Target, a lysozyme inhibitor LprI family protein from Pleomorphomonadaceae (possibly one domain of it): MTVCRRVVFSVLALTMATLSPAAGRAADPSFDCDRPKGEIETLICGDDELAALDVELAKAFAGALARSAANNVQDLRSSQDDWVKARNACRQADDKRGCAIDAYRKRLGEI

Starting nanobody: QVQLVESGGGLVQAGGSLRLSCAASGRTDIIAYMGWFRQAPGKEREFVAAINWSSGSTYYADSVKGRFTISRDNAKNTVYLQMNSLKPEDTAVYYCAALLAPGSRPRNIRIYAYWGQGTQVTVSS

Predicted structure:
């Protein structure tokens, strides 16, 4: 891997660069962590694995939108809204973290 | 499937103004936000401004509030960045980007799916 920091890829950067703000805000999901909407978003904002899954899903969803026909875009957006509600229902689970991880992994396989 | 082309960059003296344009083409129906980012030499690419495509709500980095204005012309699928009171610190390549997921944080560079090739802005003192 040649130059250091941008590939797999990309790369990481390979490096563990300097002390990242990771300890304070490493978790940077696709939504706003200054105003999380409920217990599950709060959990995601404090968990690096969940935040990374959330970013991965946001990218996968962008791909799904790009592949969709124009007349399916609203249905795809509505299904994603429904999925967010289902993910947030993990607040009722005994293992809320495991529930959320499973929700992300399942959705990544569906879209 | 979304192409973005920036224009309007150039050389301007401190205190001057420039207006950048970003024309979107292709699958513009899937755009949720359009944003402007910039990268100065030796620095990371950083958020400048964003606009929600449907609602028109705007978002700005603290360093540009009051000086820069983002706007859009939906009929032309174009966003603009009006940059006033320019400072040497504003010198950078400015990139237009499209974010497709509504309800996302438009400041988060990692979730923008499409990017332009950039336009150079140079502010001399």
């Amino acid at each position: 891997m040649t130059v250091c920091r941008r590939v797999v890829f990309s790369v990481l950067a390979l490096t563990m660069a300097t002390l990242s703000p990771a300890a304070g805000r490493a978790a940077d999901p696709s939504f706003d962590c200054d105003r999380p909407k409920g217990e599950i978003e709060t959990l995601i904002c404090g968990d690096d694995e969940l935040a990374a899954l959330d970013v991965e899903l946001a990218k996968a969803f962008a791909g799904a939108l790009a592949r969709s026909a124009a007349n399916n875009v609203q249905d795809l957006r509505s299904s994603q809204d429904d999925w967010v509600k289902a993910r947030n229902a993990c607040r009722q689970a005994d293992d809320k973290r495991g529930c959320a991880i499973d929700a992300y992994r399942k959705r990544l396989g569906e879209i | 499937q979304v192409q973005l082309v920036e224009s309007g960059g150039g050389l301007v003296q401190a205190g001057g103004s420039l207006r950048l344009s970003c024309a979107a083409s292709g699958r513009t129906d899937i755009i949720a936000y359009m944003g402007w980012f910039r990268q100065a030499p030796g620095k990371e690419r950083e958020f400048v401004a964003a606009i929600n495509w449907s609602s028109g709500s705007t978002y700005y980095a603290d360093s540009v509030k009051g000086r820069f204005t983002i706007s859009r012309d939906n009929a032309k699928n174009t966003v603009y960045l009006q940059m006033n009171s320019l400072k040497p610190e504003d010198t950078a390549v400015y990139y237009c980007a499209a974010l497709l997921a509504p309800g996302s944080r438009p400041r988060n560079i990692r979730i923008y799916a499409y990017w332009g090739q950039g336009t150079q802005v140079t502010v001399s003192s």

The target site includes a loop from A27 to D32, a helical surface from V55 to A66, and a further stretch from S68 to R77. The nanobody meets it with CDR1 (R27, I30) and CDR3 (L100, P102, R105, N108, R110, I111). Numbering is sequential along each chain, with no antibody scheme, and residues belong to the nanobody unless marked as the target's.

All structures here are models, so every effect on binding is a prediction, not a measurement. Each variant is made from, and compared with, the running best, initially the starting nanobody.

## Variant 1

Problem: What does I31V/L100V do, shortening a side chain in both CDR1 and CDR3?

Solution: Predicted binding is weaker, so the starting design stays. V31 gives up a marginal contact with target R77. V100 keeps leucine's contact with target A62 and backbone hydrogen bond to target R77, and adds target L65. These small shifts do not clearly explain the decline.

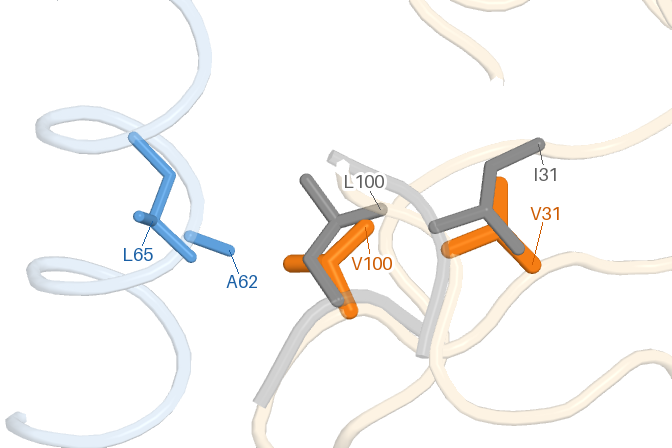
I31V/L100V near target A62 and L65, with old side chains gray, new ones orange and target residues blue. These views use one predicted model apiece and draw its polar contacts as dashes; a bond that most other predictions lack is treated as absent in the text.

## Variant 2

Problem: How does A101V/I111V, which puts two valines in CDR3, fare?

Solution: It is a better predicted binder and becomes the running best. A101 only grazes target F61, whereas V101 rests against target F61 and A62. V111 keeps isoleucine's contact with target S30, which S104 now also meets. Fuller nonpolar packing at 101 may help, though neither edit is tested alone.

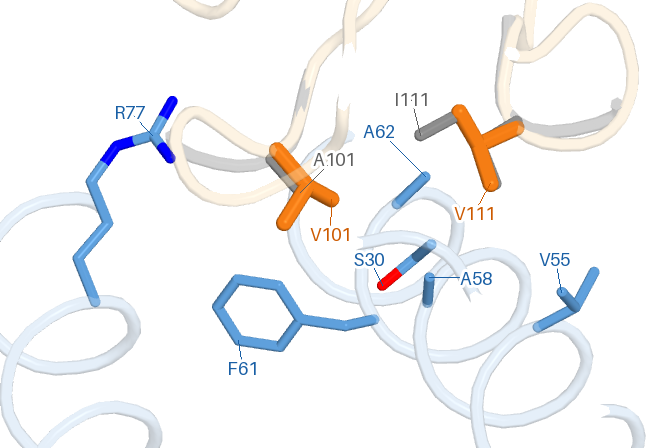
A101V/I111V with target S30, V55, A58, F61, A62 and R77.

## Variant 3

Problem: What comes of S104N/N108W, a new amide and a large ring in CDR3?

Solution: This variant is predicted to bind worse and is dropped. N104 hydrogen-bonds to target S30, which serine simply lies against. W108 spreads over target D28, P29, S30 and V55 but lacks asparagine's hydrogen bond to the P29 backbone. Broader contact may not make up for that polar link.

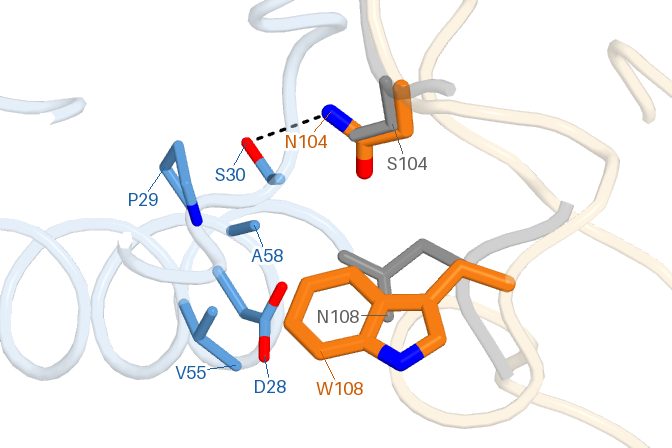
S104N/N108W with target D28, P29, S30, V55 and A58.

## Variant 4

Problem: What happens when R27P puts proline in CDR1?

Solution: Predicted binding is much weaker, and the edit is discarded. R27 hydrogen-bonds to the backbone of target S68, but with proline the nanobody cannot be placed reliably, so its contacts are unknown. Proline's ring may force an unsuitable shape on CDR1.

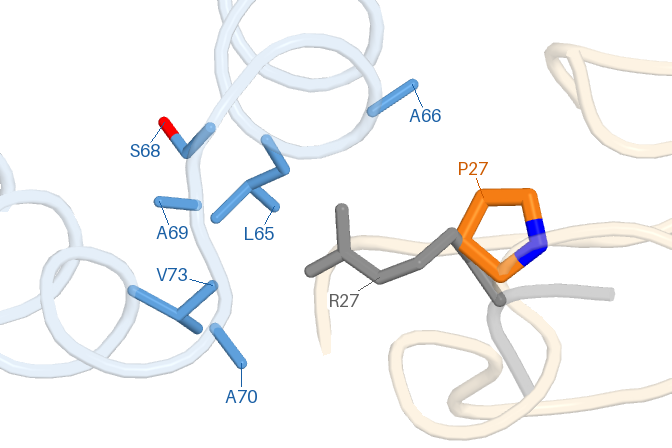
R27P with target L65, A66, S68, A69, A70 and V73.

## Variant 5

Problem: How does L100F/N108G, enlarging one CDR3 side chain and removing another, compare?

Solution: It is a much poorer predicted binder and is not kept. F100 retains leucine's contacts with target A62 and R77, but neighboring V101 leaves target F61 and A62. G108 has no side chain to bond with the target P29 backbone. Crowding at 100, the missing amide, or both could be responsible.

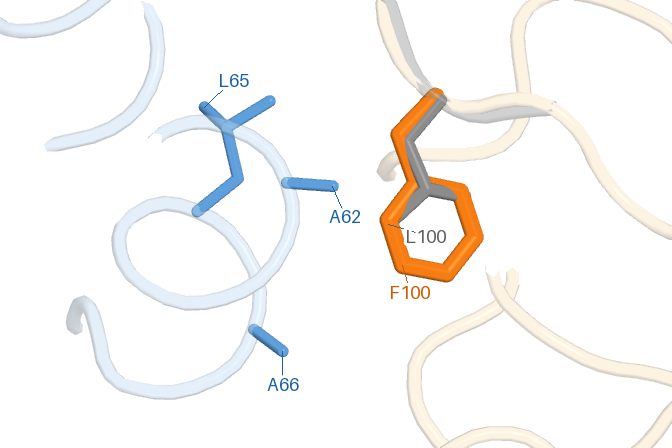
L100F with target A62, L65 and A66.

## Variant 6

Problem: What follows from R105N, which replaces a positive charge in CDR3 with a neutral amide?

Solution: Predicted binding is stronger, and N105 joins the running best. In the preceding model, R105 forms a salt bridge with target D28. Asparagine gives that up but keeps the backbone-to-backbone hydrogen bond with target S30 and the contacts with target F31 and D32. The salt bridge appears dispensable, although the contacts do not explain the gain.

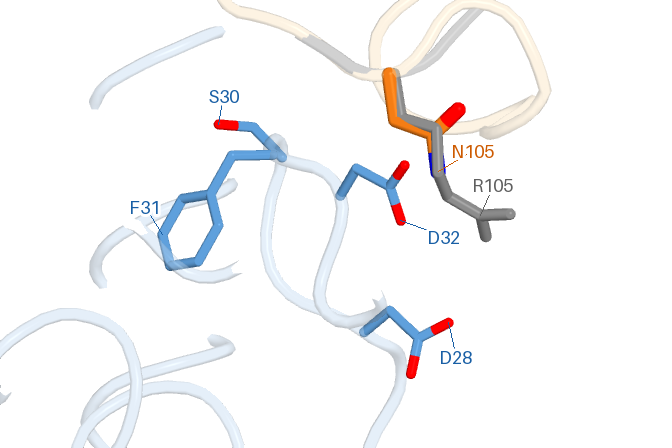
R105N with target D28, S30, F31 and D32.

## Variant 7

Problem: What is the effect of S104Y/A113Y, two tyrosines in place of small CDR3 residues?

Solution: The pair is predicted to bind better and is carried forward. Y104 keeps serine's contact with target S30, and also lies against target A58 and hydrogen-bonds to its backbone. Where A113 only brushes target A62, Y113 covers target A62, G63 and A66. Such small helix residues plausibly leave room for flat rings.

Elsewhere, R27 gains target A70 and N108 bonds to the target D28 backbone, while I30, V101 and P102 ease away from target A66, A62 and R77, respectively. Neither tyrosine can be credited alone.

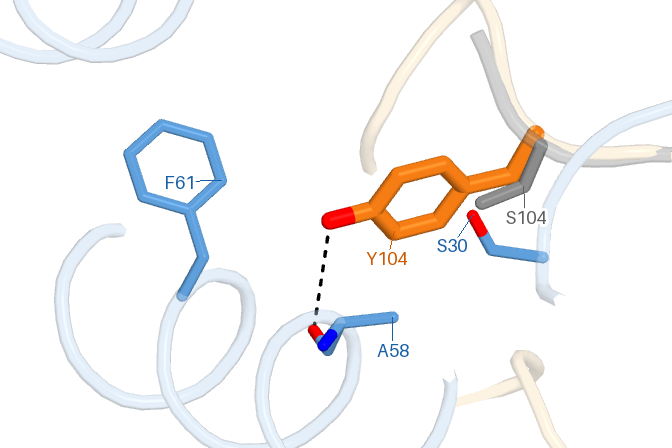
S104Y with target S30, A58 and F61.

## Variant 8

Problem: How does R27Q/N108D, removing a positive charge and adding a negative one, turn out?

Solution: It is a poorer predicted binder, so the running best stands. Q27 loses arginine's bond to the target S68 backbone and only skims target A70. D108 loses asparagine's bonds to the backbone of target D28 and P29, although R110 picks up a bond to that of D28. Aspartate cannot donate hydrogen bonds as an amide does, and target D28 may repel it.

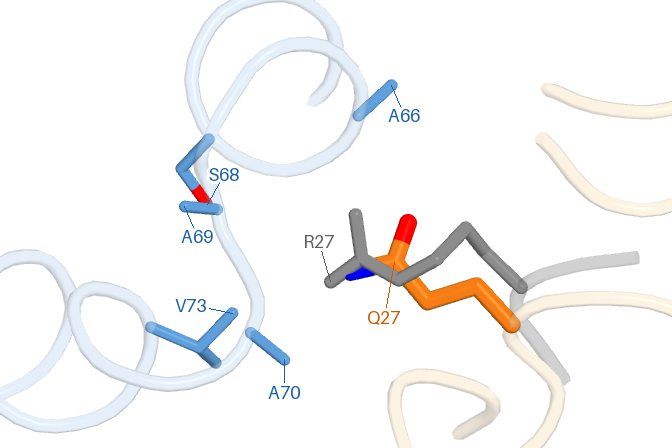
R27Q with target A66, S68, A69, A70 and V73.

## Variant 9

Problem: What if that aspartate comes with a CDR1 threonine, as I30T/N108D?

Solution: Predicted binding is far weaker, and both edits are dropped. T30 keeps the backbone hydrogen bond to target R77 but loses isoleucine's nonpolar contact with target V73. D108 again lacks the bonds to the target loop, and R110 again bonds to target D28. The steeper fall than in variant 8 suggests that a hydrophobic side chain matters at 30.

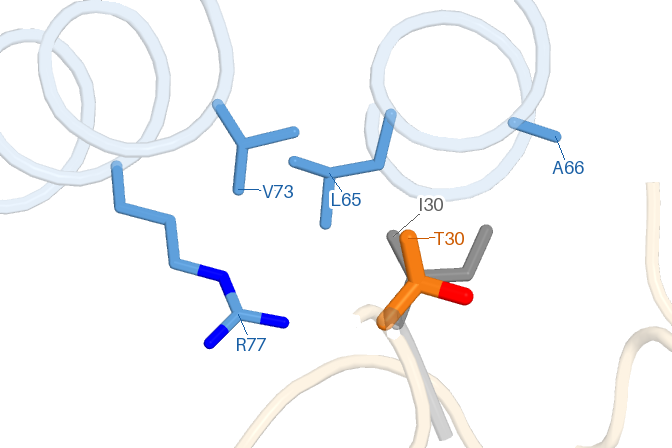
I30T with target L65, A66, V73 and R77.

## Variant 10

Problem: What does Y104H/Y113Q do, exchanging both new tyrosines for smaller polar residues?

Solution: The variant is predicted to bind worse, and the tyrosines stay. H104 still meets target S30 and A58 but makes no bond to the A58 backbone. Q113 reaches target A62 but not G63 or A66. I30 regains target A66 while R27 loses target A70. Tyrosine's reach and broad ring probably suit this helix better.

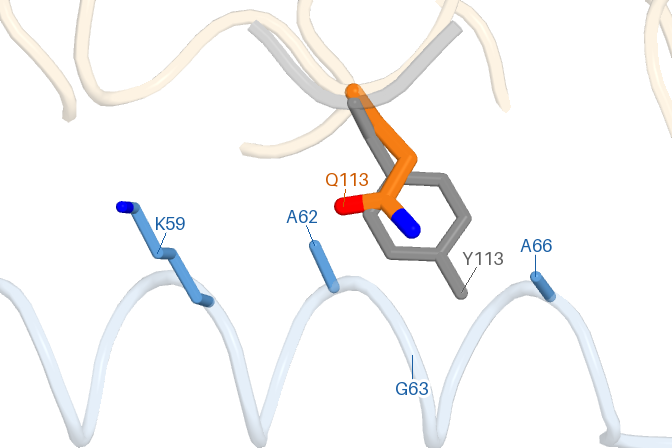
Y113Q with target K59, A62, G63 and A66.

## Variant 11

Problem: How does N105P/R110K, a proline and a lysine in CDR3, fare?

Solution: It is a far poorer predicted binder and is set aside. P105 touches target S30 and F31 but loses target D32 and the backbone hydrogen bond with S30. K110 only grazes target V55, which R110 rests against. Y104 loses target S30 and its bond to target A58, and N108 its bond to target D28. Although P102 regains target R77, the loop's fit seems broadly disturbed.

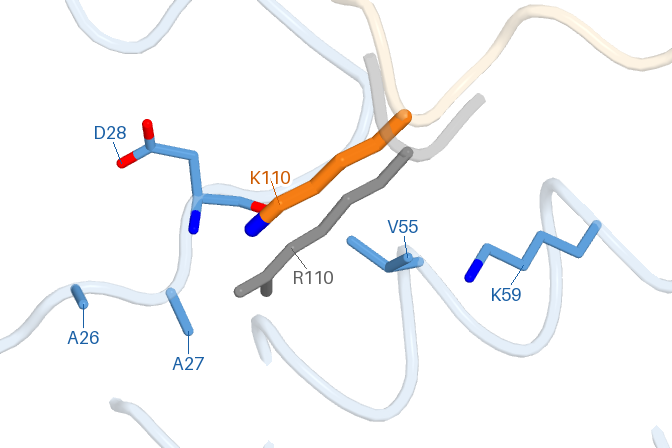
R110K with target A26, A27, D28, V55 and K59.

## Variant 12

Problem: What happens with L100W, the largest side chain, at this CDR3 position?

Solution: Predicted binding is much weaker, so leucine stays. W100 keeps the contacts with target A62 and R77 and adds target L65. However, Y104 and N108 lose their hydrogen bonds to the backbone of target A58 and D28, respectively. As with phenylalanine in variant 5, contacts elsewhere in CDR3 suffer, suggesting that a ring here displaces the loop.

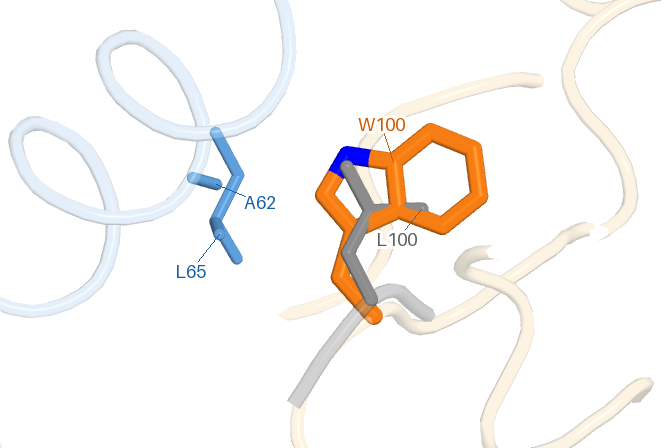
L100W with target A62 and L65.

## Variant 13

Problem: What results from Y104W/N108S, a larger ring and a shorter polar side chain?

Solution: This pair is predicted to bind much worse and is not retained. W104 adds target F61 to the contacts with target S30 and A58, but loses the bond to the A58 backbone. S108 makes no consistent contact, where asparagine bonds to target D28 and P29. Extra surface again seems a poor substitute for hydrogen bonds, though either edit could be responsible.

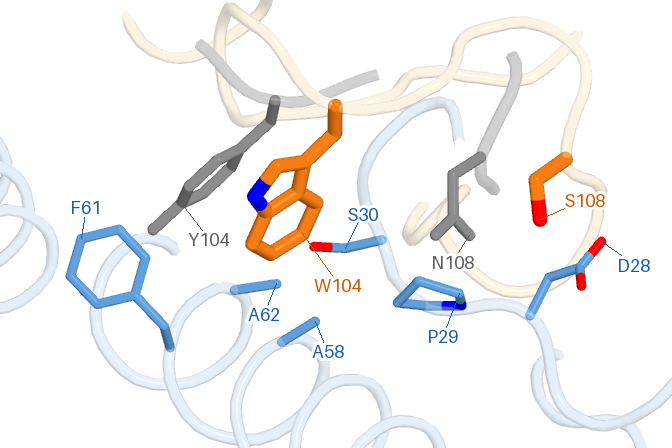
Y104W/N108S with target D28, P29, S30, A58, F61 and A62.

## Variant 14

Problem: How does Y104G/V111Q, changing two residues beside target S30, compare?

Solution: Predicted binding is far weaker, and the running best is unchanged. G104 loses target A58 and only brushes target S30, while Q111 still meets S30. V101 and P102 regain target A62 and R77, respectively. Removing the tyrosine is a likely cause, but a polar side chain at 111 may contribute.

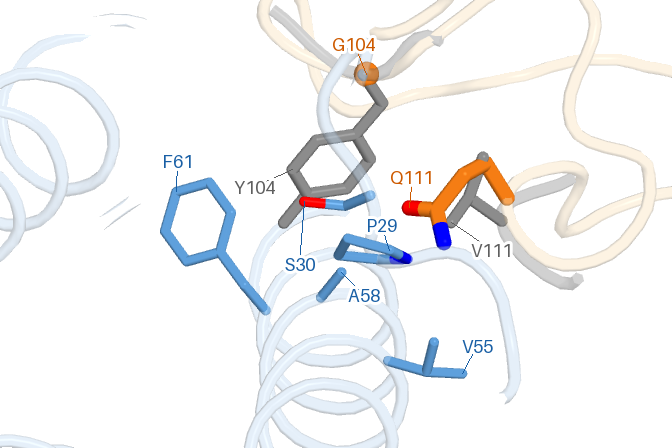
Y104G/V111Q with target P29, S30, V55, A58 and F61.

## Variant 15

Problem: What does R110S/Y113D do, making CDR3 more negative?

Solution: The result is a poorer predicted binder, which is dropped. S110 trades arginine's contact with target V55 for a backbone hydrogen bond to target K59. D113 only skims target K59 and A62, leaving the patch tyrosine covers. Y104 loses its bond to target A58 and R27 loses target A70, while I30 regains target A66. A short, charged side chain probably suits this nonpolar patch poorly.

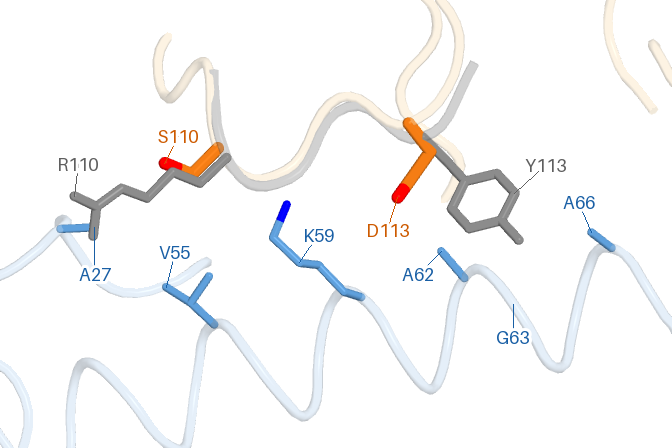
R110S/Y113D with target A27, V55, K59, A62, G63 and A66.

## Variant 16

Problem: What comes of P102W, replacing a CDR3 proline with tryptophan?

Solution: Predicted binding is about the same, and proline stays. W102 lies against target R77, which proline only grazes, but N108 loses its bond to the target D28 backbone. Aromatic rings often pair well with arginine, so gain and loss may cancel.

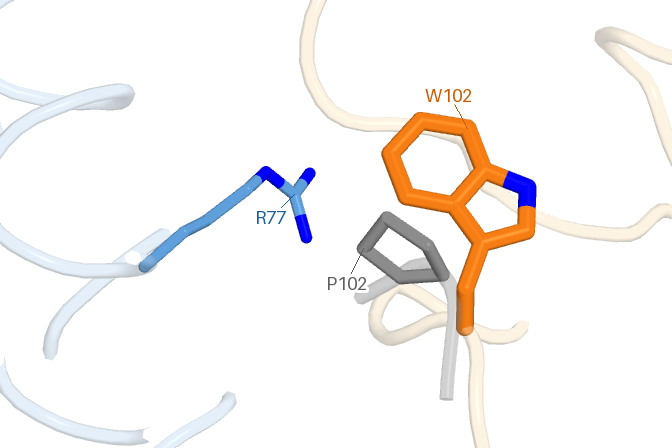
P102W with target R77.

## Variant 17

Problem: What does N105P do by itself?

Solution: It is predicted to bind far worse and is discarded. Proline has no backbone NH, which plausibly explains the lost hydrogen bond with target S30. Contact with target D32 also goes, as do the bonds from Y104 to target A58 and N108 to target D28, while P102 regains target R77. Proline alone is thus enough for a decline like that of variant 11.

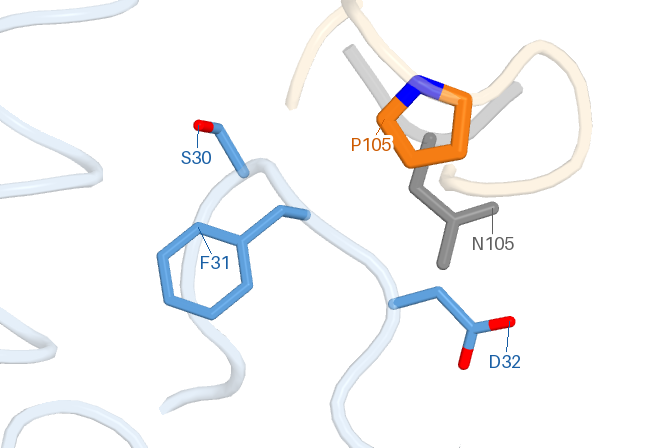
N105P with target S30, F31 and D32.

## Variant 18

Problem: What happens when V111G removes a small CDR3 side chain?

Solution: Predicted binding is much weaker, so valine stays. V111 rests against target S30, whereas glycine makes no consistent contact. Valine may both fill space there and restrain a loop that glycine makes more flexible.

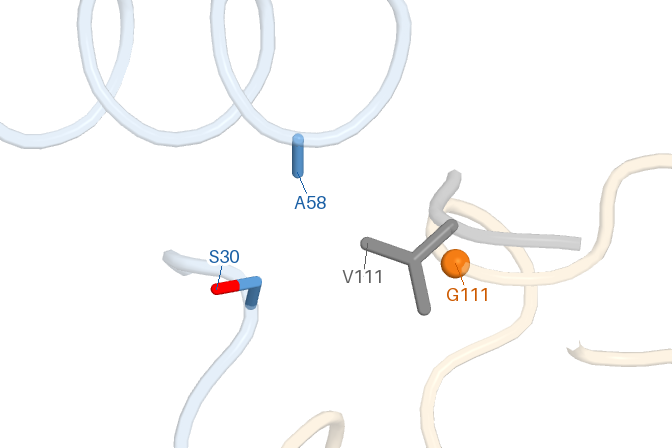
V111G with target S30 and A58.

## Variant 19

Problem: How does R27G, removing the CDR1 arginine side chain, fare?

Solution: It is predicted to bind about equally well, and arginine is retained. G27 loses both the bond to the target S68 backbone and the contact with target A70, so these appear dispensable. That points to proline's backbone constraint in variant 4, and casts more suspicion on N108D in variant 8.

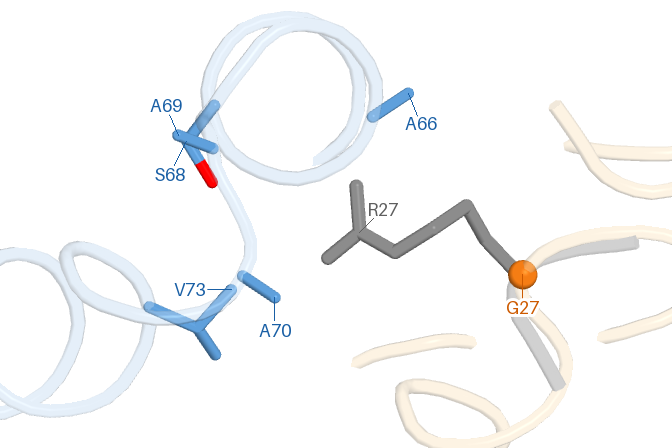
R27G with target A66, S68, A69, A70 and V73.

## The overall best and what the target favors

The overall best is variant 7, carrying A101V/S104Y/R105N/I111V/A113Y. It has a confidently modeled interface and is a far better predicted binder than the starting nanobody.

Final sequence: QVQLVESGGGLVQAGGSLRLSCAASGRTDIIAYMGWFRQAPGKEREFVAAINWSSGSTYYADSVKGRFTISRDNAKNTVYLQMNSLKPEDTAVYYCAALLVPGYNPRNIRVYYYWGQGTQVTVSS

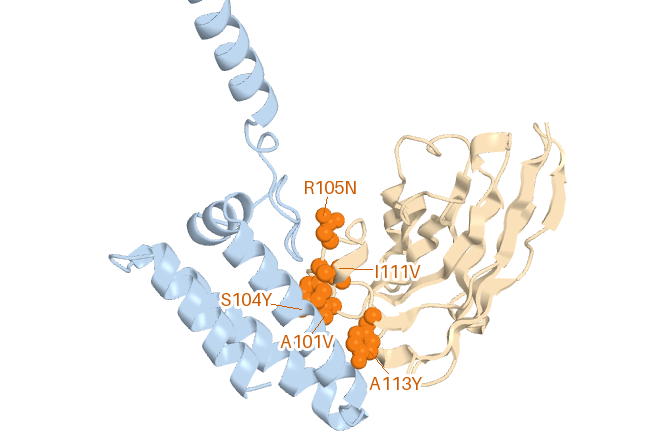
The final complex, with the target pale blue, the nanobody pale orange and side chains that differ from the start as orange spheres.

CDR3 carries most of the interface. Against the target loop, the predictions favor N105, with its backbone bonded to target S30, a small hydrophobic residue such as V111, and an amide at 108 that bonds to the backbone of target D28 and P29. Along the target helix, they favor L100 by A62, V101 by F61, Y104 bonded to A58, and Y113 over A62, G63 and A66. In CDR1, they favor hydrophobic I30 against target V73. Several of these preferences, including those at 30, 101, 104, 108 and 113, rest on paired edits.

The predictions tolerate glycine at 27 and tryptophan at 102. They disfavor proline at 27 or 105, bulky rings at 100, glycine at 111 and acidic residues at 108 or 113. Overall, they favor covering the target's small nonpolar residues while preserving hydrogen bonds to its backbone.